Biochemist: Our target is a CYTH domain-containing protein from Thermomonosporaceae, possibly one domain of a longer chain. Its sequence is: MPVEIERKFLLGAEPDWSHPALRGADVIEYEQIYLKVDGPDQLRIRRGVSRSCTAYRLARLHRLSDGVREVEEKELGGEEYETLRRDRDPSREIISKMRHCFDWRGQFFELDTIRRPASRACFLLELQVESMEQSISLPDFLVIDREVTTDVSFSNAMIALG
The starting binder, a 78-residue helical minibinder, is: VTLRGVIRFRRLADQLEDNADDPAAQARVVQIVKDNPRVLMNDVADSPELQEIVRQAIASDDPAEMERLLYELSRGLA

Predicted complex (target, then binder):
Amino acid sequence: MPVEIERKFLLGAEPDWSHPALRGADVIEYEQIYLKVDGPDQLRIRRGVSRSCTAYRLARLHRLSDGVREVEEKELGGEEYETLRRDRDPSREIISKMRHCFDWRGQFFELDTIRRPASRACFLLELQVESMEQSISLPDFLVIDREVTTDVSFSNAMIALG
Amino acid sequence: VTLRGVIRFRRLADQLEDNADDPAAQARVVQIVKDNPRVLMNDVADSPELQEIVRQAIASDDPAEMERLLYELSRGLA
């Protein structure tokens, strides 16, 4: 069972898009939809569009602790994705976000620009880590407001509530 | 393989290729791969074939071999 460990930071200002790390980033446009589910897990479908491909995935996520979750994923066809969209949790809006993927000092950063829901629009910097105790170095060209790893209101599932 | 994984593996392979004349830079990329086994493995969790390639990449000390393996990973199943 894959376990994802992630640190998350809220930016205090729009990033400098001209910075070389961001100009050289790989960009994915995401549509992310939370589905109706009985029980404590989250069920999510996501369409990702990059320069080279479109990918659709279904994920079941089980929260273990702040920033730590079990993730079971599988690839979907486009037709499966459209069928599953009908099962959207009506309390959760569709998330639209742009992800800039870049490396900084050997660390795999993802900078998410969340545009929808508009009421929750923000910039979130995410870092995949091997453990919560891992030493990290944040990009000095980004204005970081605070770490929100333990703030459940910045989970994407809660952001989807609007 | 996840879209995130395709991107990540390709970027690491490109860093090894772009630094072919800089052994110190290549060694740093090799170490990044070896230092992130969970993160890299998570992107291929649904493919036993790709998981084996990730294990081989992590075990390798040869930048050219690692580059080849990372490039295979970026393309999905070999």
């Amino acid at each position: 069972m894959p376990v994802e460990i992630e640190r998350k930071f809220l930016l205090g200002a729009e990033p400098d898009w001209s910075h070389p790390a961001l100009r050289g980033a790989d960009v994915i446009e995401y549509e992310q939809i939370y589905l109706k589910v009985d029980g404590p897990d989250q069920l999510r479908i996501r369409r990702g569009v990059s320069r080279s491909c479109t990918a659709y995935r279904l994920a079941r996520l089980h929260r273990l602790s702040d920033g730590v979750r079990e993730v079971e994923e599988k690839e979907l066809g486009g037709e499966e994705y459209e069928t599953l969209r009908r099962d959207r949790d009506p309390s959760r809006e569709i998330i639209s976000k742009m992800r800039h993927c870049f490396d900084w000092r050997g660390q795999f950063f993802e900078l998410d620009t969340i545009r929808r829901p508009a009421s929750r629009a923000c910039f979130l910097l995410e870092l995949q880590v091997e453990s919560m105790e891992q030493s990290i170095s944040l990009p000095d060209f980004l204005v970081i407001d605070r770490e929100v790893t333990t703030d459940v209101s910045f989970s994407n599932a809660m952001i989807a509530l609007g | 393989v996840t879209l995130r994984g395709v991107i990540r593996f390709r970027r690491l392979a490109d860093q090894l290729e772009d630094n072919a004349d800089d052994p110190a830079a290549q060694a740093r990329v090799v170490q990044i791969v070896k230092d992130n086994p969970r993160v890299l493995m998570n992107d291929v969790a649904d493919s036993p074939e790709l998981q084996e390639i990730v294990r081989q990449a992590i075990a390798s000390d040869d930048p050219a071999e690692m580059e080849r393996l990372l490039y295979e990973l970026s393309r999905g199943l070999a």
Which surface does the binder use?

Structural biologist: It lies across a strand-rich face of the target. Ile28, Ala55, Cys101 and Phe108 offer greasy or aromatic surface, while Glu4, Asp26, Asp103, Glu110 and Glu130 make much of the site acidic. Binder helix 1 supplies Leu3, Ile7 and several arginines. The start of helix 3 runs beside target residues Gln128 to Glu130. The structures and the binding outcomes we discuss are all computational estimates, the latter from predicted interface scores; none has been measured.

Biochemist: The first design is I7Q/R11F/N42L. In helix 1, Ile7 lies against the target's Asp26, Ile28 and Cys101, and Arg11 forms salt bridges with Asp26 and Asp103 plus a side-chain hydrogen bond to the backbone of Gly24. In helix 3, the Asn42 side chain hydrogen-bonds to the backbone of Val3. What happens when all three change?

Structural biologist: It ranks far worse than the starting design, which remains the current lead. The model places none of the new side chains reliably, so their contacts can't be read. A plausible reason is mismatched polarity: Gln7 puts a polar group where a greasy one sat, while Phe11 and Leu42 give up charge and hydrogen bonding. The three effects can't be separated.

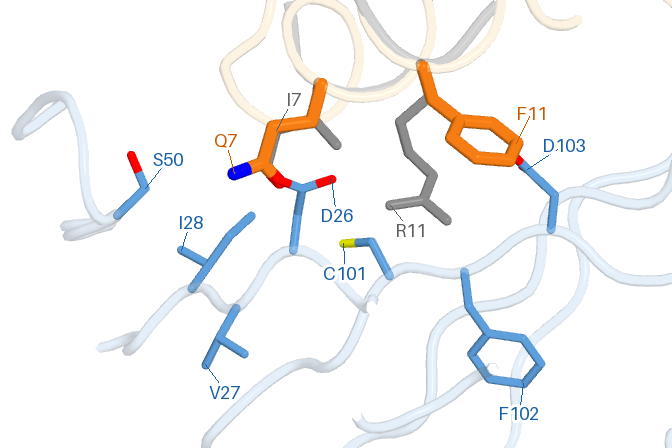
Close-up of I7Q and R11F, laid onto the earlier design's pose, with the old side chains gray, the new ones orange and target residues, including Asp26, Ile28, Cys101 and Asp103, blue. Here and below, any dashes link polar atoms that lie close in one sampled model; some don't hold up in repeat predictions, and the text doesn't count them.

Biochemist: Next is L40V/A45G/D46A, all in or just after helix 3. Leu40 rests on the target's Phe108, Ala45 touches Pro2, and Asp46 forms a salt bridge with Arg57. Does trimming all three matter?

Structural biologist: This design is predicted to weaken binding, so the lead is unchanged. Val40 and Gly45 keep only marginal contact with Phe108 and Pro2, and Ala46 has no steady partner. New polar contacts appear elsewhere, including a salt bridge from the binder's Arg4 to Glu110, but they don't rescue the ranking. The likely cause is lost side-chain bulk and charge, though no single substitution can be blamed.

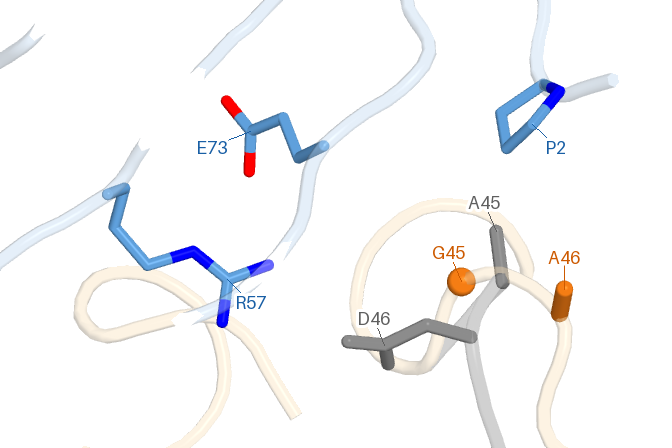
Close-up of A45G and D46A, with target residues Pro2, Arg57 and Glu73.

Biochemist: Now a single substitution, V39Q. Val39 sits in helix 3 against the target's Phe108, Gln128 and Val129, and its backbone hydrogen-bonds to Glu130. What does a polar side chain do there?

Structural biologist: The modelled interface improves, and V39Q becomes the current lead. Gln39 keeps the backbone hydrogen bond and the contact with Gln128 and Val129. Its side chain adds hydrogen bonds to Glu130 and to the backbone of Gln128. It probably helps by offering polar groups to a polar edge of the target.

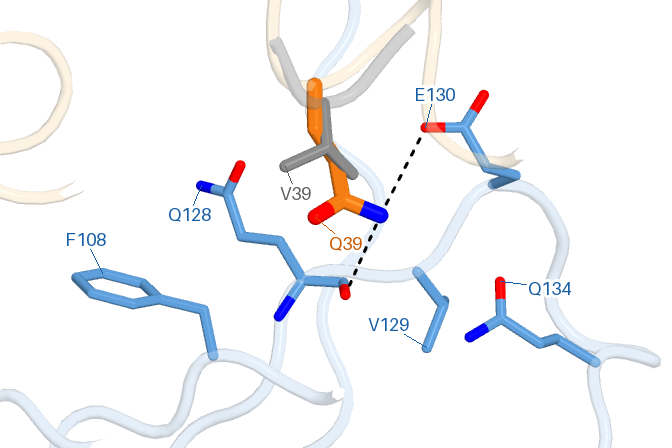
Close-up of V39Q, with target residues Phe108, Gln128, Val129 and Glu130.

Biochemist: What about Q39I, which returns a greasy, branched side chain to that position? Gln39 now has those two side-chain hydrogen bonds to lose.

Structural biologist: Q39I ranks worse, and Gln39 stays in the lead. Ile39 lies against Phe108, Gln128, Val129 and Glu130, and the backbone hydrogen bond survives. The side-chain hydrogen bonds are gone, which may be what costs it: in this setting, extra greasy contact doesn't seem to make up for them.

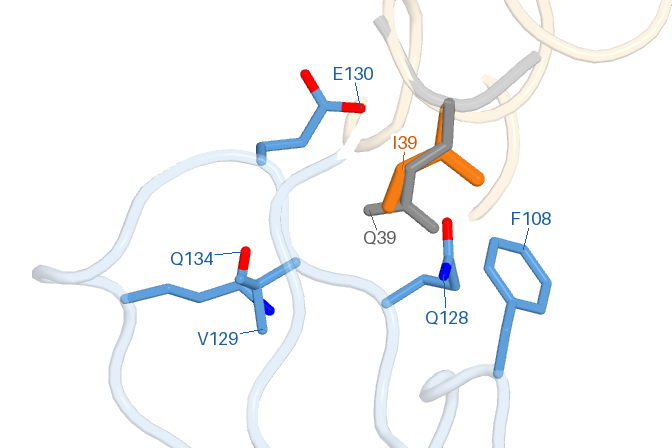
Close-up of Q39I, with target residues Phe108, Gln128, Val129 and Glu130.

Biochemist: Then R11K, in the middle of helix 1. Arg11 bridges the target's Asp26 and Asp103 and hydrogen-bonds to the backbone of Gly24. Lysine keeps the positive charge. Is charge enough?

Structural biologist: Apparently not: R11K is expected to be a weaker binder, and Arg11 is retained. Lys11 still forms the salt bridge with Asp26 and touches Phe108, but the links to Asp103 and Gly24 disappear. Lysine has a single charged amine, whereas arginine's broader group can serve several partners at once, which fits the loss.

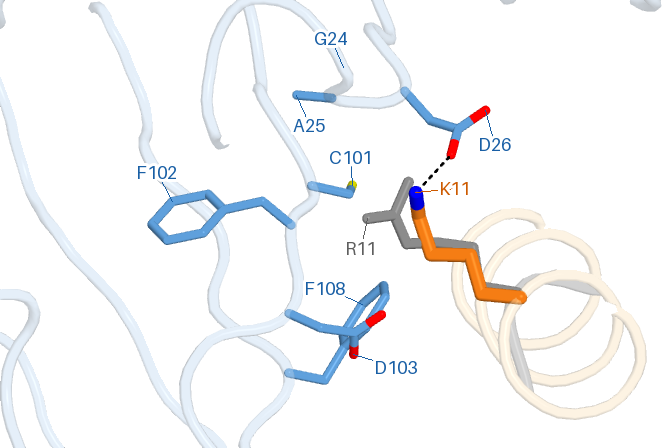
Close-up of R11K, with target residues Gly24, Asp26, Asp103 and Phe108.

Biochemist: Back to helix 3 with Q39R. Gln39 hydrogen-bonds through its side chain to Glu130 and to the backbone of Gln128. With acidic residues nearby, how does a positive charge fare?

Structural biologist: It is predicted to be strongly deleterious, so Gln39 stays. Arg39 does find a salt bridge, with Glu110, and keeps its backbone hydrogen bond to Glu130. It loses Gln39's side-chain hydrogen bonds, and in helix 1 Ile7 loses its contact with Cys101 and Phe108. The longer side chain may fit poorly here, but the contacts don't fully explain so large a drop.

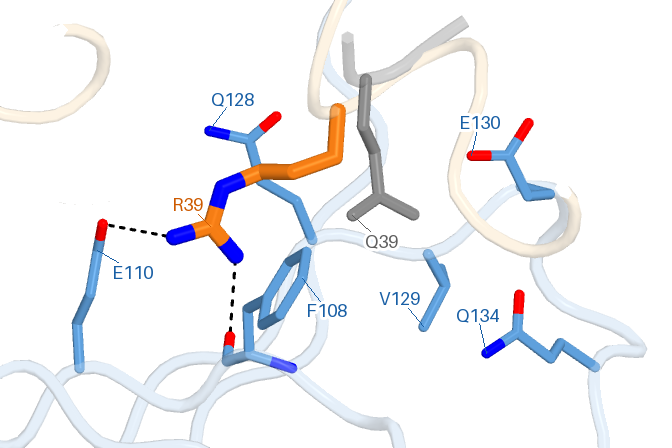
Close-up of Q39R, with target residues Phe108, Glu110, Gln128 and Glu130.

Biochemist: D35Y moves to the end of helix 2. Asp35 is at the margin, only just reaching the target's Glu130. Can an aromatic ring find more to hold?

Structural biologist: This design ranks far worse, and Asp35 is kept. Tyr35 makes no more of Glu130 than Asp35 did. Meanwhile, Ile7 again loses Cys101 and Phe108. Tyrosine is much bulkier than aspartate, so it may disturb the fit, but the direct contacts don't show why the penalty is so large.

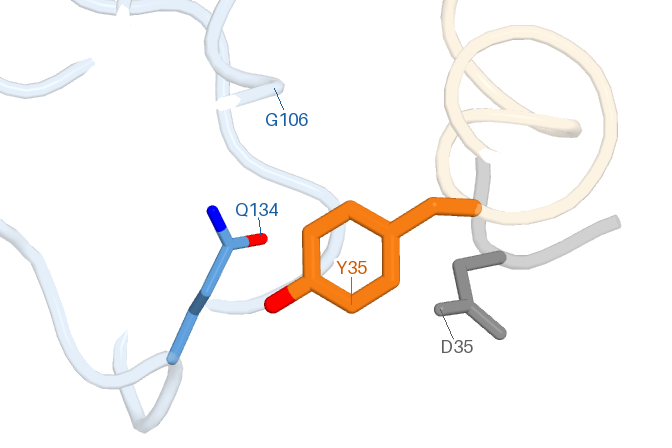
Close-up of D35Y, with target residues Gly106 and Gln134.

Biochemist: The next design is L3Y/Q15K/Q39Y. Near the start of helix 1, Leu3 nestles against the target's Ile28, Gly48 and Ala55. Further along, Gln15 hydrogen-bonds to Asp103. Gln39 has the polar contacts we've covered. What do two tyrosines and a lysine do?

Structural biologist: Together they are predicted to weaken binding severely, and the lead doesn't change. None of the three new side chains has a trustworthy placement, so there are no new contacts to interpret. Two bulky rings at once could be hard to accommodate, but the result doesn't say which substitution does the damage.

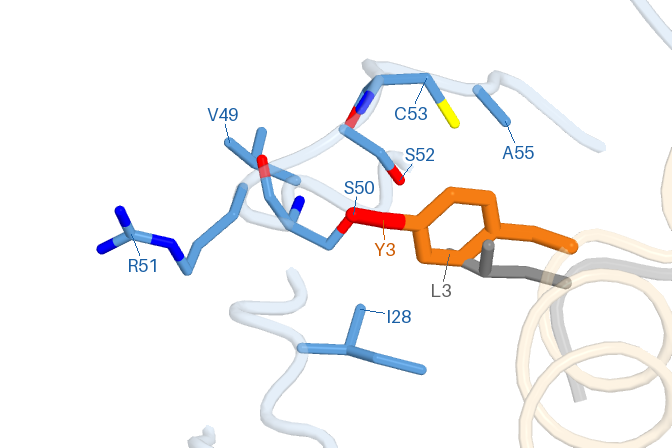
Close-up of L3Y, with target residues Ile28, Ser50, Cys53 and Ala55.

Biochemist: Now T2N/L3F/Q39I. Thr2, in the loop before helix 1, grazes the target's Arg57 and Glu73. Leu3 covers Ile28, Gly48 and Ala55, and Gln39 holds Gln128 and Glu130. How does this trio compare?

Structural biologist: It ranks better and becomes the current lead, carrying Asn2, Phe3 and Ile39 forward. Phe3 keeps Leu3's contacts and adds Ser50 and Cys53. Asn2 still only grazes Arg57, while Ile39 lies along Gln128, Val129 and Glu130. Next door, Val1 gains contact with Cys53 and Ala55 and a backbone hydrogen bond to Glu75. Since Q39I alone ranked worse, the gain probably depends on its partners, perhaps on Phe3's larger greasy surface, but the three aren't separated.

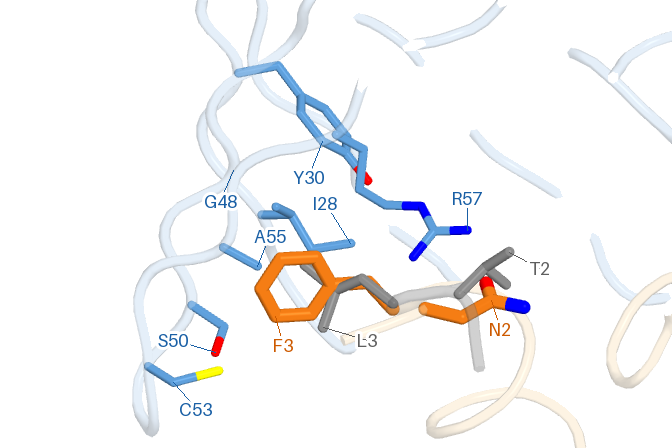
Close-up of T2N and L3F, with target residues Ile28, Ser50, Cys53, Ala55 and Arg57.

Biochemist: N36D is next, in the loop leading into helix 3. Asn36 has only slight contact with the target's Glu130. Does a negative charge matter there?

Structural biologist: It ranks about the same, so Asn36 stays. Asp36 sits near Glu130, and two like charges would normally repel. The contact is peripheral, which may be why the prediction hardly responds.

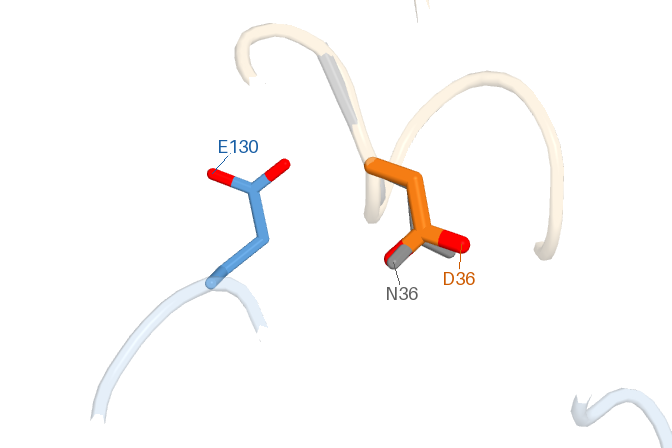
Close-up of N36D, with target residue Glu130.

Biochemist: Consider F3A/N42Y/D46Y. Phe3 covers the target's Ile28, Gly48, Ser50, Cys53 and Ala55. Asn42 touches Pro2 and hydrogen-bonds through its side chain to the backbone of Val3. Asp46, in the loop after helix 3, has lost its earlier salt bridge and merely brushes Glu73.

Structural biologist: The modelled interface deteriorates sharply, and the lead stands. Ala3 retains only a trace of contact with Ile28. Tyr42 reaches Pro2, Val3 and Glu4 but drops the hydrogen bond, and Tyr46 settles on Pro2. Loss of Phe3's bulk is a likely contributor, though the three changes arrive together.

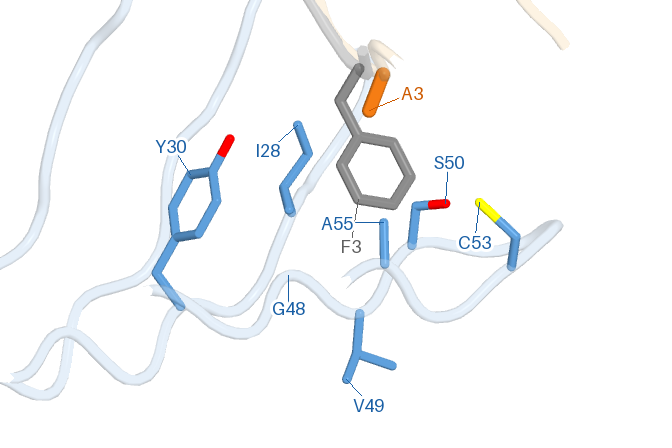
Close-up of F3A, with target residues Ile28, Gly48, Ser50, Cys53 and Ala55.

Biochemist: What of V1W, at the very first residue? Val1 touches the target's Cys53 and Ala55, and its backbone hydrogen-bonds to Glu75.

Structural biologist: The substitution is predicted to be neutral, and Val1 is kept. Trp1 preserves the backbone hydrogen bond and contacts Ser52 and Cys53 instead of Cys53 and Ala55. One small greasy patch is traded for another contact, with no net benefit, so the extra size seems to go unused.

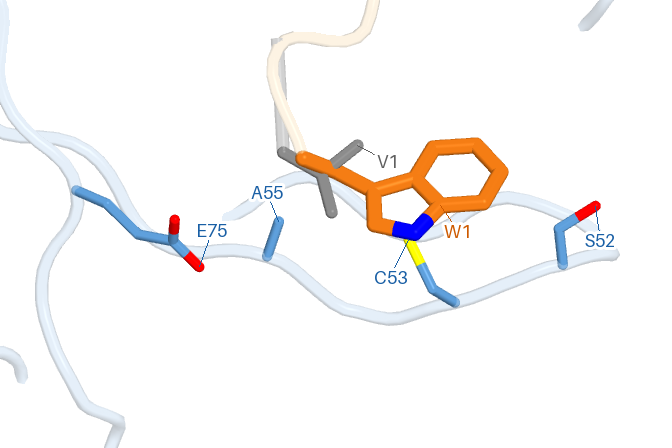
Close-up of V1W, with target residues Ser52, Cys53, Ala55 and Glu75.

Biochemist: D46H changes position 46 by itself. In the current lead, Asp46 has only that faint contact with the target's Glu73.

Structural biologist: No real change in predicted binding, so Asp46 remains. His46 finds no steady partner on the target. With so little contact before or after, a flat result is reasonable.

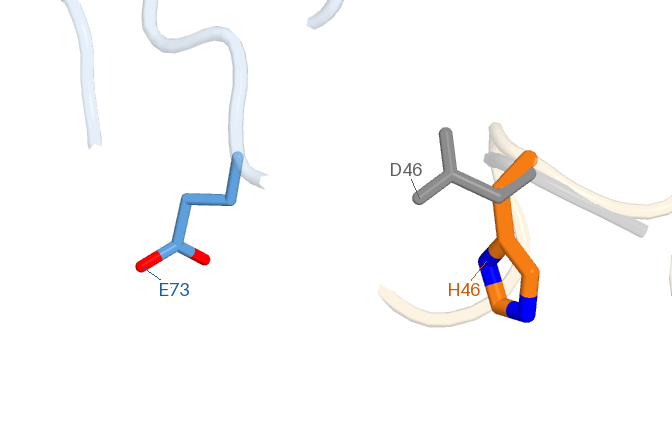
Close-up of D46H, with target residue Glu73.

Biochemist: N36S returns to the loop before helix 3, where Asn36 just reaches the target's Glu130. Does a smaller polar side chain shift anything?

Structural biologist: It holds level with the lead, and Asn36 is retained. Ser36 makes the same slight contact with Glu130. Both side chains are polar and peripheral, so there is little to gain or lose.

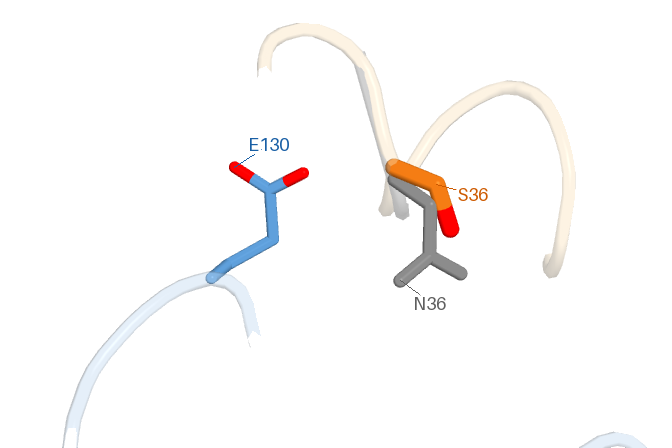
Close-up of N36S, with target residue Glu130.

Biochemist: F3M tests position 3 alone. Phe3 spans the target's Ile28, Gly48, Ser50, Cys53 and Ala55. Can a flexible, unbranched greasy side chain replace the ring?

Structural biologist: Predicted binding is about equal, so Phe3 stays. Met3 keeps Ile28, Gly48, Cys53 and Ala55, gives up Ser50 and picks up Val49 and Thr54. Both side chains are large and greasy, which probably matters more here than aromaticity.

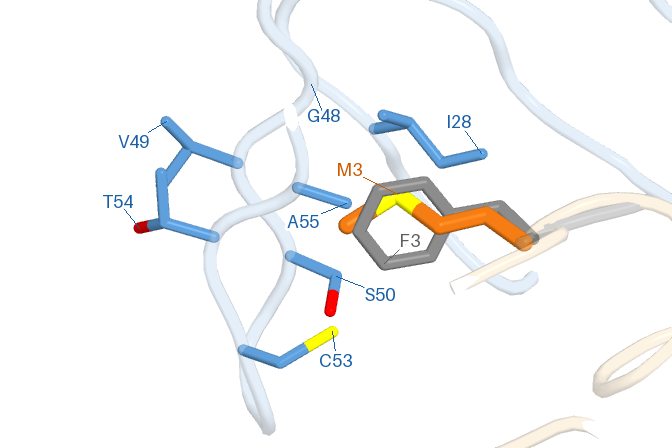
Close-up of F3M, with target residues Ile28, Gly48, Val49, Cys53 and Ala55.

Biochemist: R38E reverses a charge in helix 3. Arg38 forms a salt bridge with the target's Glu130, hydrogen-bonds through its side chain to the backbones of Val3 and Val129, and also has a backbone hydrogen bond to Glu130.

Structural biologist: Surprisingly, it is predicted to be neutral, and Arg38 remains in the lead. Glu38 keeps the backbone hydrogen bond and still touches Glu130, but the salt bridge and side-chain hydrogen bonds vanish. Simple charge reasoning would expect a penalty, and the contacts don't explain its absence.

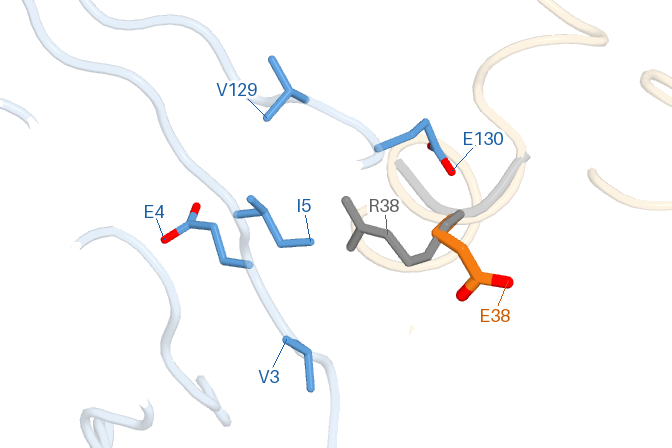
Close-up of R38E, with target residues Val3, Ile5, Val129 and Glu130.

Biochemist: Finally, I7M/D35Y/I39K. Ile7 lies against the target's Asp26, Ile28, Cys101 and Phe108; Asp35 is marginal to Glu130; Ile39 lines Gln128, Val129 and Glu130.

Structural biologist: This combination is expected to be a far weaker binder, and the lead is unchanged. Met7 loses Phe108, and Tyr35 still finds little. Lys39 gains a side-chain hydrogen bond to the backbone of Gln128, yet Arg38 loses its salt bridge with Glu130. D35Y was also strongly unfavorable alone in an earlier lead, so it may contribute here, but the shares can't be assigned.

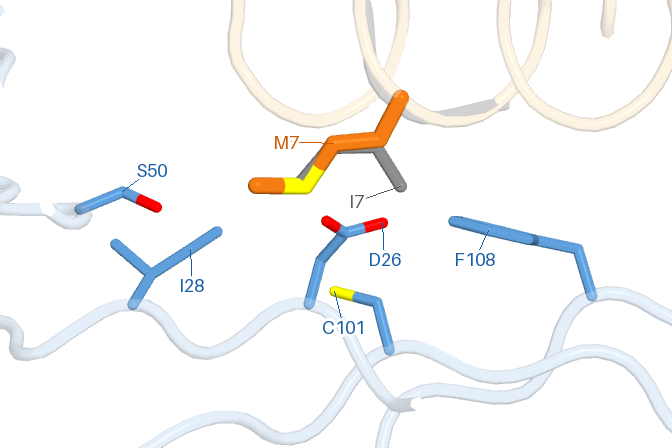
Close-up of I7M, with target residues Asp26, Ile28, Cys101 and Phe108.

Biochemist: So which design finishes on top?

Structural biologist: The T2N/L3F/Q39I design. It differs from the starting binder by T2N, L3F and V39I, and it ranks far better than that starting point, with a confidently modelled interface. Its sequence is: VNFRGVIRFRRLADQLEDNADDPAAQARVVQIVKDNPRILMNDVADSPELQEIVRQAIASDDPAEMERLLYELSRGLA

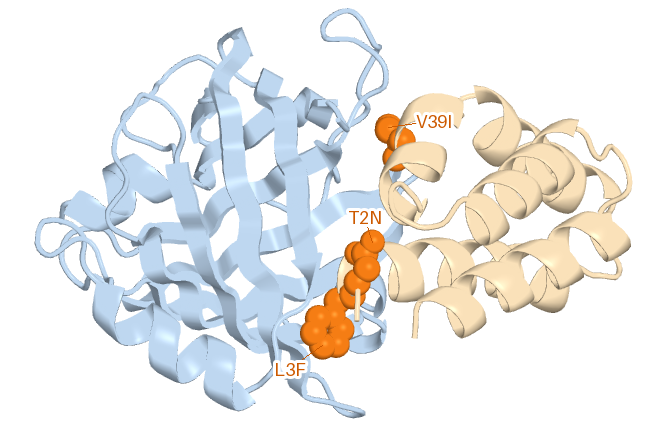
The whole final complex, with the target pale blue, the binder pale orange and the side chains that differ from the start shown as orange spheres.

Biochemist: What does this target want from a binder?

Structural biologist: The predictions favor a helix 1 that combines greasy and positively charged side chains. Position 3 wants a large greasy residue over Ile28, Gly48, Cys53 and Ala55: Phe and Met rank alike, while Ala and Tyr appear only in failed combinations. Position 7 appears to suit Ile, beside Ile28, Cys101 and Phe108, though its alternatives were never tested alone. Position 11 wants arginine specifically, to serve Asp26, Asp103 and the Gly24 backbone; lysine falls short.

In helix 3, position 39 depends on its surroundings. Gln beats both Val and Ile in the earlier background, yet Ile belongs to the best design. Arg is poor there, and Lys and Tyr occur only in losing combinations. Asn42 offers a useful-looking hydrogen bond to Val3, but its importance isn't isolated. Arg38 looks important by its contacts, yet Glu ranks the same, so a busy contact map isn't proof of a critical residue.

Avoid tyrosine at position 35, and be wary of removing greasy bulk at position 3. Positions 1, 36 and 46 tolerate the single changes tried in the final background, so they offer little leverage by those routes.